# Antibody Fv variants against a Fis family transcriptional regulator

The binder, an antibody Fv, covered a charged helical face of a Fis family transcriptional regulator, along with a neighboring strand and loop.

Target sequence: MKALGKREMGRLERELVACLTDACETAKAEIVGFSWLTHRLDPEDFPGSLRITWVFEQEADKAAAVAGDAKARMLALTCQALDHAGIQLDHPAWHVRYDSEEACARVHGGDWGKRLQGH

Starting Fv: VH: QVQLVQSGAEVKKPGSSVKVSCKASGGTFREIFSSWVRQAPGQGLEYLGEVLPDSGLTNYNKKFKGRVTITADKSTSTAYMELSSLRSEDTAVYYCARDFPLGSPGGVFMAYWGQGTMVTVSS VL: DVVMTQSPLSLPVTLGQPASISCRSSQSLLSSNGKYYLNWFQQRPGQSPRRLIYKVSNRDSGVPDRFSGSGSGTDFTLKISRVEAEDVGVYYCMQGTPDTDTFGQGTKLEIK

Predicted starting complex, target first:
């Protein structure tokens, strides 16, 4: 992916949010216990720093989804959103994380800002 | 439920700057767009720009070229809009707006609106 | 620079009658993912805007089913099947291209 200025990165991130929202709506209809997804990126390391986290309500539902066919589906939906936004990653699966509200509540008191910083 | 609460009304002189804040509260906080829109008395809505609080990346309406700066503080769930070199034409109500969190029905673009902040520019 | 043009700008309507508001864009609003990010907002007198419809035809939570949206390409419509007194206000369409958001001029709906 070619090096981008901050204005172009802002446009791609705006498009990514729109595409991830669509992926999220689709996944809520298909994946048991799935709740929401979010992304983070550092403009100084774009797109390599991009992380997309799929969040479930409960650890048990997350574990079942990751162990089953839903993992491939979440990756496919993520790749589709990246493709529509015009973002190319060498190894998309390395940019995908899985988490739960239950785990965040237990470990970080429900503070997703802290949770997503790499805890 | 999510609420957006803006800072109070301001009266400014031409040539000065104004900075309006918008704090999100209620519900689980998730950073998405923080957008700003203004409305001059008796007029329609005009988009100023937006920031994605996590990345800090912005998009601005070219009409305001260099006069608008939009920022966010993730730790306080607060967005800011600063308009510099104020003119009497900048007299308006300034609104912040935010999207639904990802995973909620509603998609993107301005699902929640603040109460508005009146900015009056006069000598 | 996408220009959004609403018609009519003033819409007096008798209670219980239908109302229709047109929004036309200067270029196609079709996004890369095959969706149209065309929204409708209502602003009641003295209030902040409220989103009614997102992505052309999806009603927000709490919006009565008498409101409906349709359209594609450059032509979009908001319809109110039976106007009620609480529907008085100004209605705006808005498009969300990757570069910027743009509002129509607004349509003032009044009861005759």
């Amino acid at each position: 992916m070619k090096a981008l200025g901050k204005r172009e990165m802002g446009r791609l991130e705006r498009e990514l949010v729109a595409c991830l929202t669509d992926a999220c709506e689709t996944a809520k209809a298909e994946i048991v216990g799935f709740s929401w997804l979010t992304h983070r990126l550092d403009p100084e390391d774009f797109p390599g720093s991009l992380r997309i986290t799929w969040v479930f309500e409960q650890e048990a539902d997350k574990a079942a989804a990751v162990a089953g066919d839903a993992k491939a589906r979440m990756l496919a939906l993520t790749c589709q959103a990246l493709d529509h936004a015009g973002i190319q990653l060498d190894h998309p699966a390395w940019h995908v994380r899985y988490d739960s509200e239950e785990a965040c509540a237990r470990v970080h008191g429900g503070d997703w800002g802290k949770r997503l910083q790499g805890h | 439920q999510v609420q957006l609460v803006q800072s109070g009304a301001e009266v400014k002189k031409p040539g000065s700057s104004v900075k309006v804040s918008c704090k999100a509260s209620g519900g689980t906080f998730r950073e998405i767009f923080s957008s700003w829109v203004r409305q001059a008395p008796g007029q329609g809505l005009e988009y100023l720009g937006e920031v994605l609080p996590d990345s800090g990346l912005t998009n601005y309406n070219k009409k305001f070229k260099g006069r608008v700066t939009i920022t966010a503080d993730k730790s306080t769930s607060t967005a800011y809009m600063e308009l510099s070199s104020l003119r009497s034409e900048d007299t308006a109500v300034y609104y912040c707006a935010r999207d639904f969190p990802l995973g909620s029905p509603g998609g993107v673009f301005m699902a929640y609106w603040g109460q508005g902040t009146m900015v009056t520019v006069s000598s | 620079d996408v220009v959004m043009t609403q018609s009519p700008l003033s819409l007096p309507v008798t209670l219980g009658q239908p109302a229709s508001i047109s929004c036309r864009s200067s270029q196609s609003l079709l996004s890369s993912n095959g969706k149209y990010y065309l929204n409708w907002f209502q602003q009641r007198p003295g209030q902040s805007p409220r989103r009614l419809i997102y992505k052309v035809s999806n009603r927000d939570s709490g919006v009565p089913d008498r409101f409906s949206g349709s359209g594609s390409g450059t032509d979009f419509t908001l319809k109110i099947s039976r106007v009620e007194a609480e529907d008085v206000g100004v209605y705006y369409c808005m498009q969300g291209t990757p570069d910027t958001d743009t509002f129509g001029q607004g349509t003032k709906l009044e009861i005759k």

All structures and effects on binding described here came from computational prediction, not laboratory measurement. Binder residues are marked HC (heavy chain) or LC (light chain) and numbered sequentially along each chain, while unmarked residues belong to the target. Each candidate was built on the parent sequence, meaning the best design up to that point.

## HC valine 108 to isoleucine, LC tyrosine 37 to isoleucine

These replacements left predicted binding about the same and were not kept. HC Ile108 still touched Ala18 but no longer Thr21. LC Ile37 gave up the tyrosine's contact with Ala18 and hydrogen bond to Asp22, and the LC Lys35 salt bridge to Asp22 also disappeared. Those contacts therefore seemed dispensable.

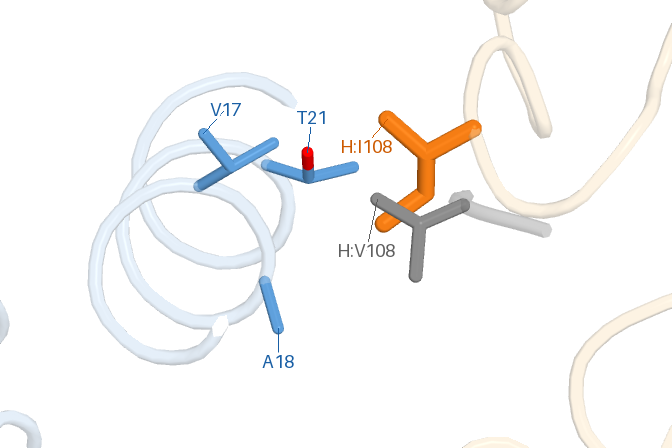
HC valine 108 (gray) to isoleucine (orange), with target Val17, Ala18 and Thr21 (blue). These views use one predicted model apiece and draw its polar contacts as dashes; the description keeps to bonds found in a majority of the models.

## HC arginine 30 to leucine, HC leucine 52 to phenylalanine

Against the parent sequence, this candidate won on predicted binding and took its place. HC Phe52 extended the leucine's contact with Glu13 to Arg14 and Val17, while HC Leu30 traded packing against Trp36 for a graze of Trp112. The broad ring may have covered the helix better, although neither replacement was tested alone.

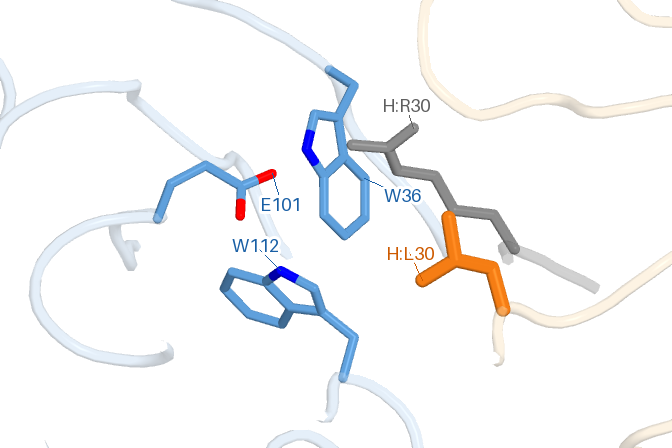
HC arginine 30 to leucine, with Trp36, Glu101 and Trp112.

## HC serine 55 to leucine, HC glycine 103 to glutamine

Following these replacements, the target was expected to be bound far worse, so the parent sequence stayed. HC Leu55 could not make the serine's hydrogen bond to Glu13, and HC Gln103 lost the glycine's faint contacts with Lys28 and Trp36. The Fv shifted, and the HC Asp54 salt bridge to Arg40 broke, perhaps because the larger side chains did not fit.

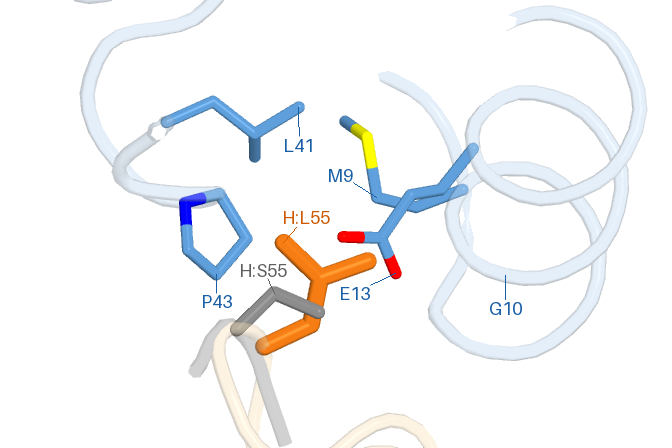
HC serine 55 to leucine, with Glu13, Leu41 and Pro43.

## HC serine 55 to glycine, HC leucine 102 to phenylalanine

This pair hurt predicted binding and was dropped. Where the leucine had touched Trp36, HC Phe102 lay against both helix and strand and formed a backbone hydrogen bond with Leu37. HC Gly55, however, lost the Glu13 hydrogen bond and only brushed Leu41 and Pro43, which may have outweighed the added packing.

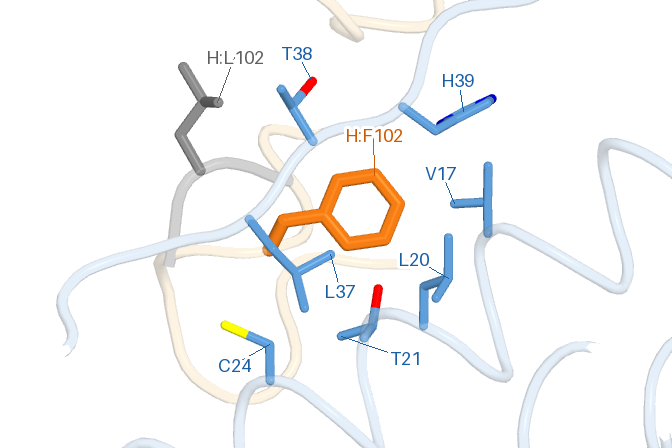
HC leucine 102 to phenylalanine, with Val17, Leu20, Thr21 and Leu37.

## HC aspartate 54 to lysine, HC glycine 103 to histidine

This candidate lost to the parent sequence on modelled binding. HC Lys54 exchanged the Arg40 salt bridge for hydrogen bonds to Thr38 and the His39 backbone, while HC His103 made fuller contact with Trp36. Reversing the charge beside an arginine plausibly cost more than these contacts returned.

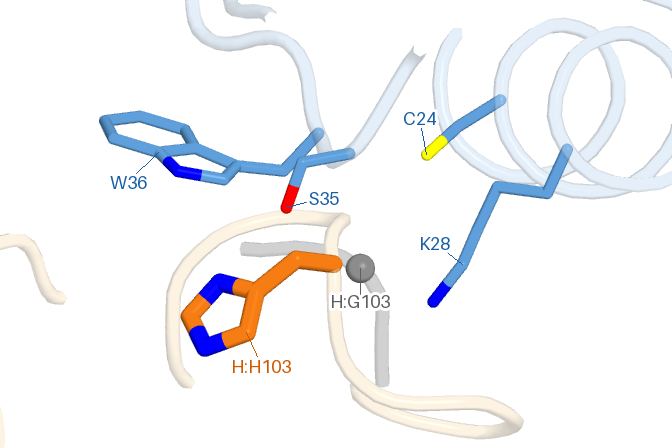
HC glycine 103 to histidine, with Lys28, Ser35 and Trp36.

## HC aspartate 54 to glutamate, LC proline 98 to asparagine

After these replacements, the target was predicted to be bound less well, and neither was kept. HC Glu54 preserved the Arg40 salt bridge, but LC Asn98 lost the proline's glancing contacts. The backbones of LC Thr97 and LC Thr100 also released Arg14, suggesting that the rigid proline had helped shape this loop.

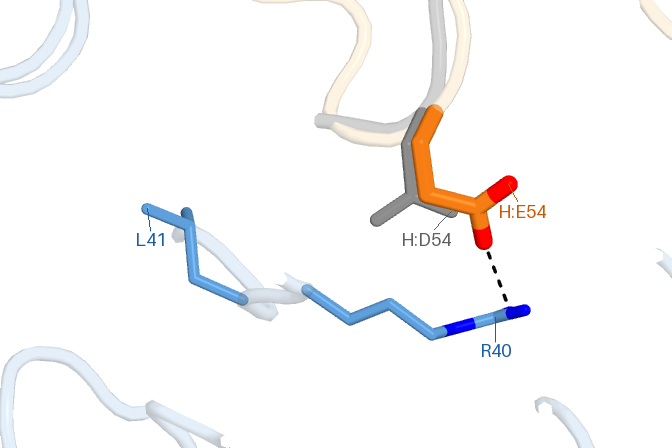
HC aspartate 54 to glutamate, with Arg40 and Leu41.

## HC leucine 57 to isoleucine, LC threonine 97 to asparagine

These replacements weakened computed binding and were set aside. LC Asn97 retained the backbone hydrogen bond to Arg14. HC Ile57 still met Met9 and Pro43 but no longer Gly10 or Glu13, and HC Asn59 lost its bond to the Arg11 backbone. Isoleucine branches nearer the main chain and may have fitted the helix less well.

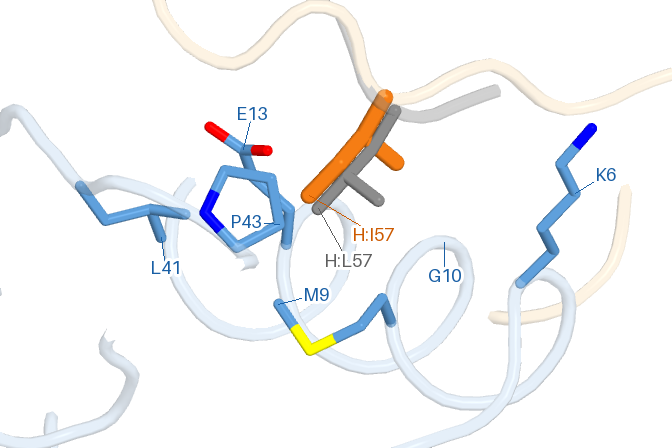
HC leucine 57 to isoleucine, with Met9, Gly10, Glu13 and Pro43.

## HC glutamate 50 to serine, HC serine 55 to alanine

Against the parent sequence, this candidate lost heavily on predicted binding. HC Ser50 lacked the charge for the glutamate's salt bridge to Arg14, and HC Ala55 lacked the hydroxyl that had bonded to Glu13. Removing partners from two adjacent charged residues probably contributed to the large drop.

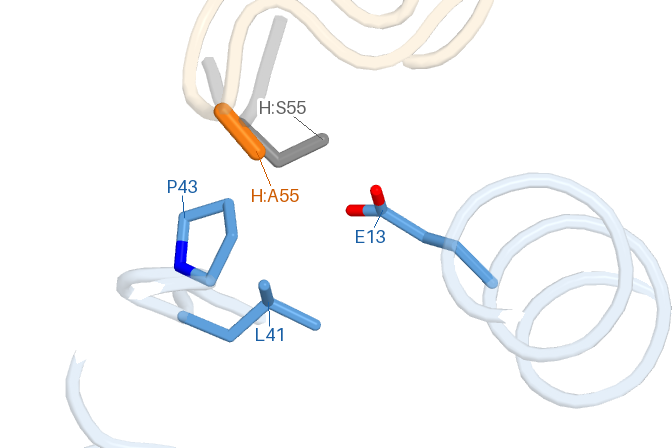
HC serine 55 to alanine, with Glu13, Leu41 and Pro43.

## LC asparagine 33 to threonine, LC tyrosine 37 to serine

With this pair, the target was expected to be bound about as well as by the parent sequence, which was retained. LC Thr33 kept the Asp22 hydrogen bond and His84 contact and also reached Cys19. LC Ser37 made no lasting contact, again suggesting that the tyrosine was not essential.

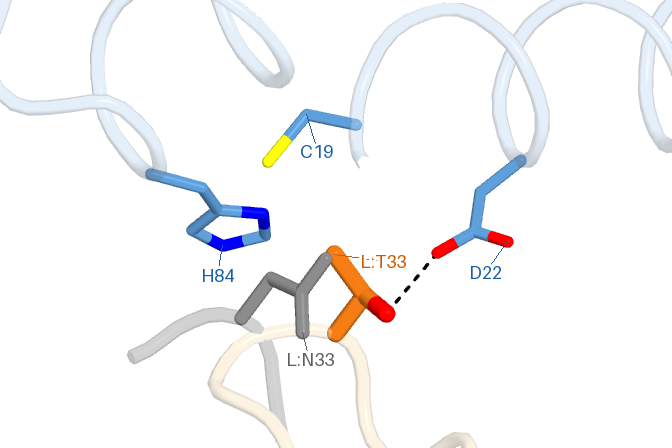
LC asparagine 33 to threonine, with Cys19, Asp22 and His84.

## HC threonine 28 to asparagine, HC phenylalanine 33 to isoleucine

These replacements helped predicted binding and were carried forward. HC Asn28 grazed Gly110 and Asp111, where the threonine had made no consistent contact, and HC Ile33 rested on Val17 as the phenylalanine had. HC Leu102 gained contact with Cys24, but such small changes did not clearly explain the improvement.

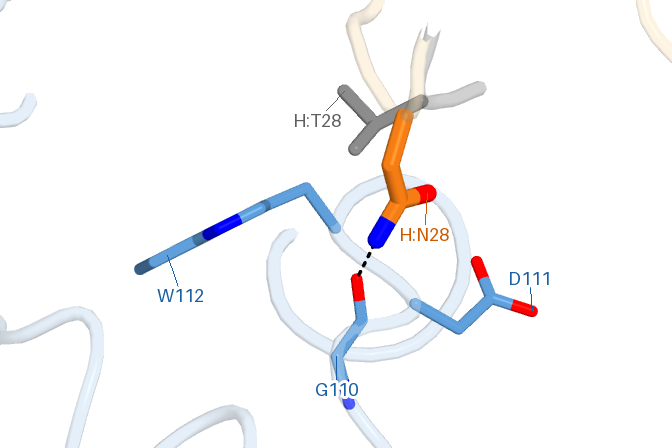
HC threonine 28 to asparagine, with Gly110, Asp111 and Trp112.

## HC glycine 103 to arginine, LC threonine 97 to lysine

This candidate roughly tied with the parent sequence on modelled binding and was not adopted. Where the glycine had only skimmed the target, HC Arg103 leaned on Trp36, bonded to Lys28 through its backbone and formed a salt bridge with Glu101. Meanwhile, LC Lys97, LC Pro98 and LC Thr100 lost their backbone bonds to Arg14. Gains and losses may have cancelled.

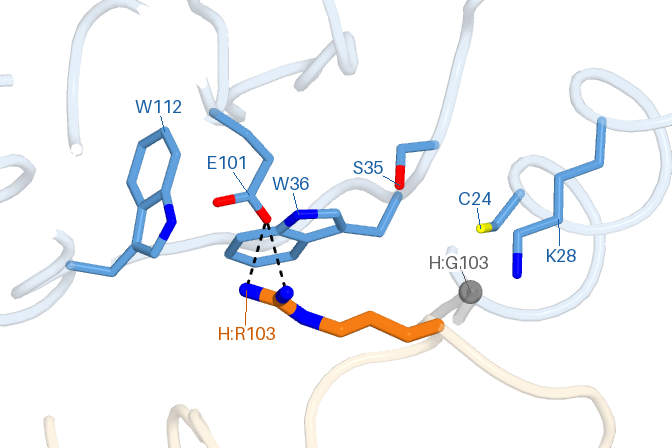
HC glycine 103 to arginine, with Lys28, Trp36 and Glu101.

## HC asparagine 59 to glutamine, HC serine 104 to histidine

Following these replacements, the target was predicted to be held more weakly, and both were discarded. HC Gln59 lost the asparagine's hydrogen bonds to the Gly10 and Arg11 backbone, possibly because its extra carbon misplaced the amide. HC His104 lost the serine's slight contacts with Lys28 and Ser35.

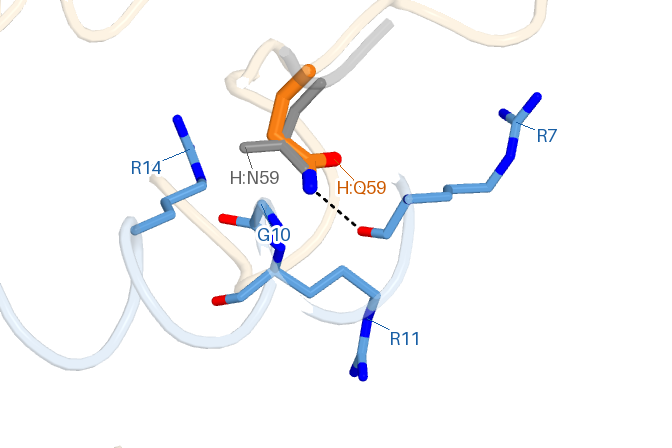
HC asparagine 59 to glutamine, with Arg7, Gly10, Arg11 and Arg14.

## HC serine 55 to arginine, LC tyrosine 37 to phenylalanine

This pair hurt predicted binding severely and was dropped. The Fv could not be placed reliably, so its contacts were unknown. The replacements removed the hydroxyls that had bonded to Glu13 and Asp22. Since losing LC Tyr37 had been tolerated before, the bulky HC Arg55 was the likelier cause.

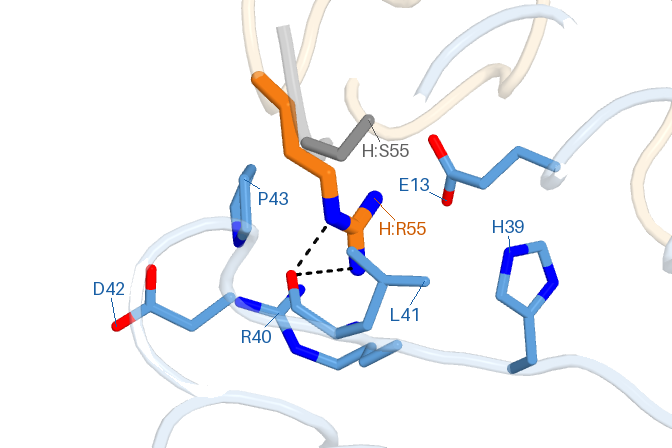
HC serine 55 to arginine, with Glu13, Arg40, Leu41 and Pro43.

## HC phenylalanine 29 to lysine, HC leucine 30 to proline

This candidate won on computed binding and became the parent sequence. HC Lys29 lay against Trp36, whereas the phenylalanine had made no stable contact. HC Pro30 kept the leucine's contact with Leu116 and exchanged Trp112 for Trp36. Together, the lysine's hydrocarbon stem and the proline ring may have covered that tryptophan better.

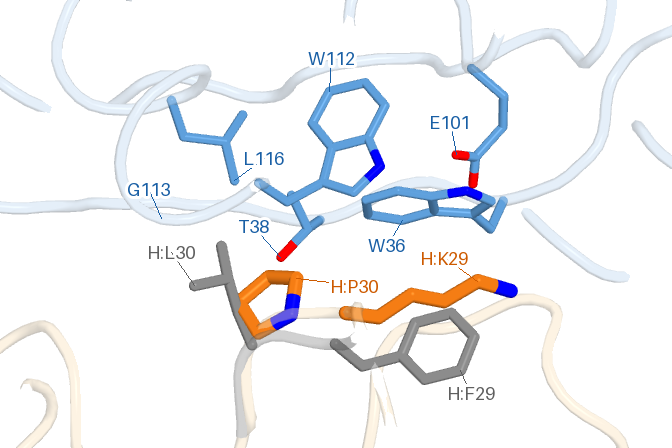
HC phenylalanine 29 to lysine and HC leucine 30 to proline, with Trp36, Trp112 and Leu116.

## HC asparagine 59 to aspartate, HC leucine 102 to arginine

After these replacements, the target was expected to be bound worse, so the parent sequence stood. HC Asp59, lacking a side-chain hydrogen bond donor, lost the bonds to Gly10 and Arg11. HC Arg102 bonded to Thr21 but gave up Leu20 and Leu37, including the backbone pairing. Charge probably suited that largely nonpolar site poorly.

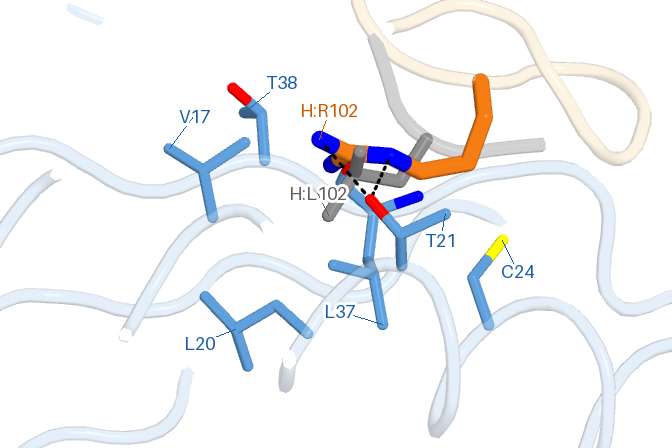
HC leucine 102 to arginine, with Leu20, Thr21, Cys24 and Leu37.

## The resulting design and the target's preferences

The best design carried HC Asn28, HC Lys29, HC Pro30, HC Ile33 and HC Phe52 with an unchanged LC. It ranked far above the start on predicted binding, and its interface was modelled with confidence.

Final Fv: VH: QVQLVQSGAEVKKPGSSVKVSCKASGGNKPEIISSWVRQAPGQGLEYLGEVFPDSGLTNYNKKFKGRVTITADKSTSTAYMELSSLRSEDTAVYYCARDFPLGSPGGVFMAYWGQGTMVTVSS VL: DVVMTQSPLSLPVTLGQPASISCRSSQSLLSSNGKYYLNWFQQRPGQSPRRLIYKVSNRDSGVPDRFSGSGSGTDFTLKISRVEAEDVGVYYCMQGTPDTDTFGQGTKLEIK

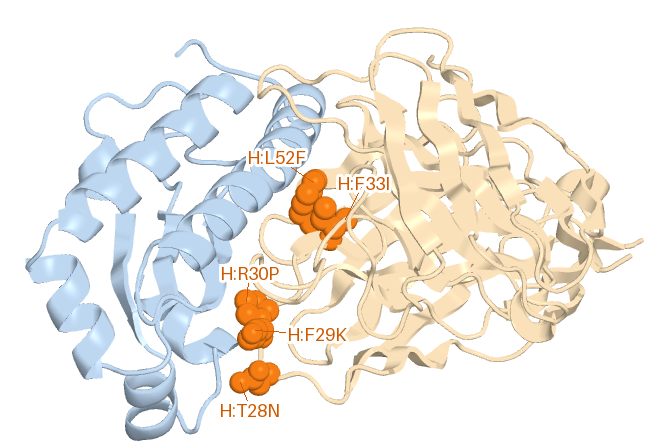
The final complex, with the target pale blue, the binder pale orange and side chains that differ from the start as orange spheres.

Because replacements came in pairs, the preferences at single positions remained inferences. Along the helix, the predictions favored an aromatic ring at HC 52 and leucine at HC 57 among closely fitted polar groups: HC Glu50 for Arg14, HC Ser55 for Glu13, and HC Asn59 for the target backbone. They also favored keeping LC Pro98 in the loop that held Arg14. Along the strand, they favored an acid at HC 54 facing Arg40, leucine at HC 102 between Leu20 and Leu37, and HC Lys29 with HC Pro30 over Trp36.

LC contacts around Asp22 appeared more forgiving. The predictions argued against positive charge at HC 54 or HC 102, against lengthening or charging HC Asn59, and most consistently against replacing HC Ser55, whether with a larger residue or a smaller one.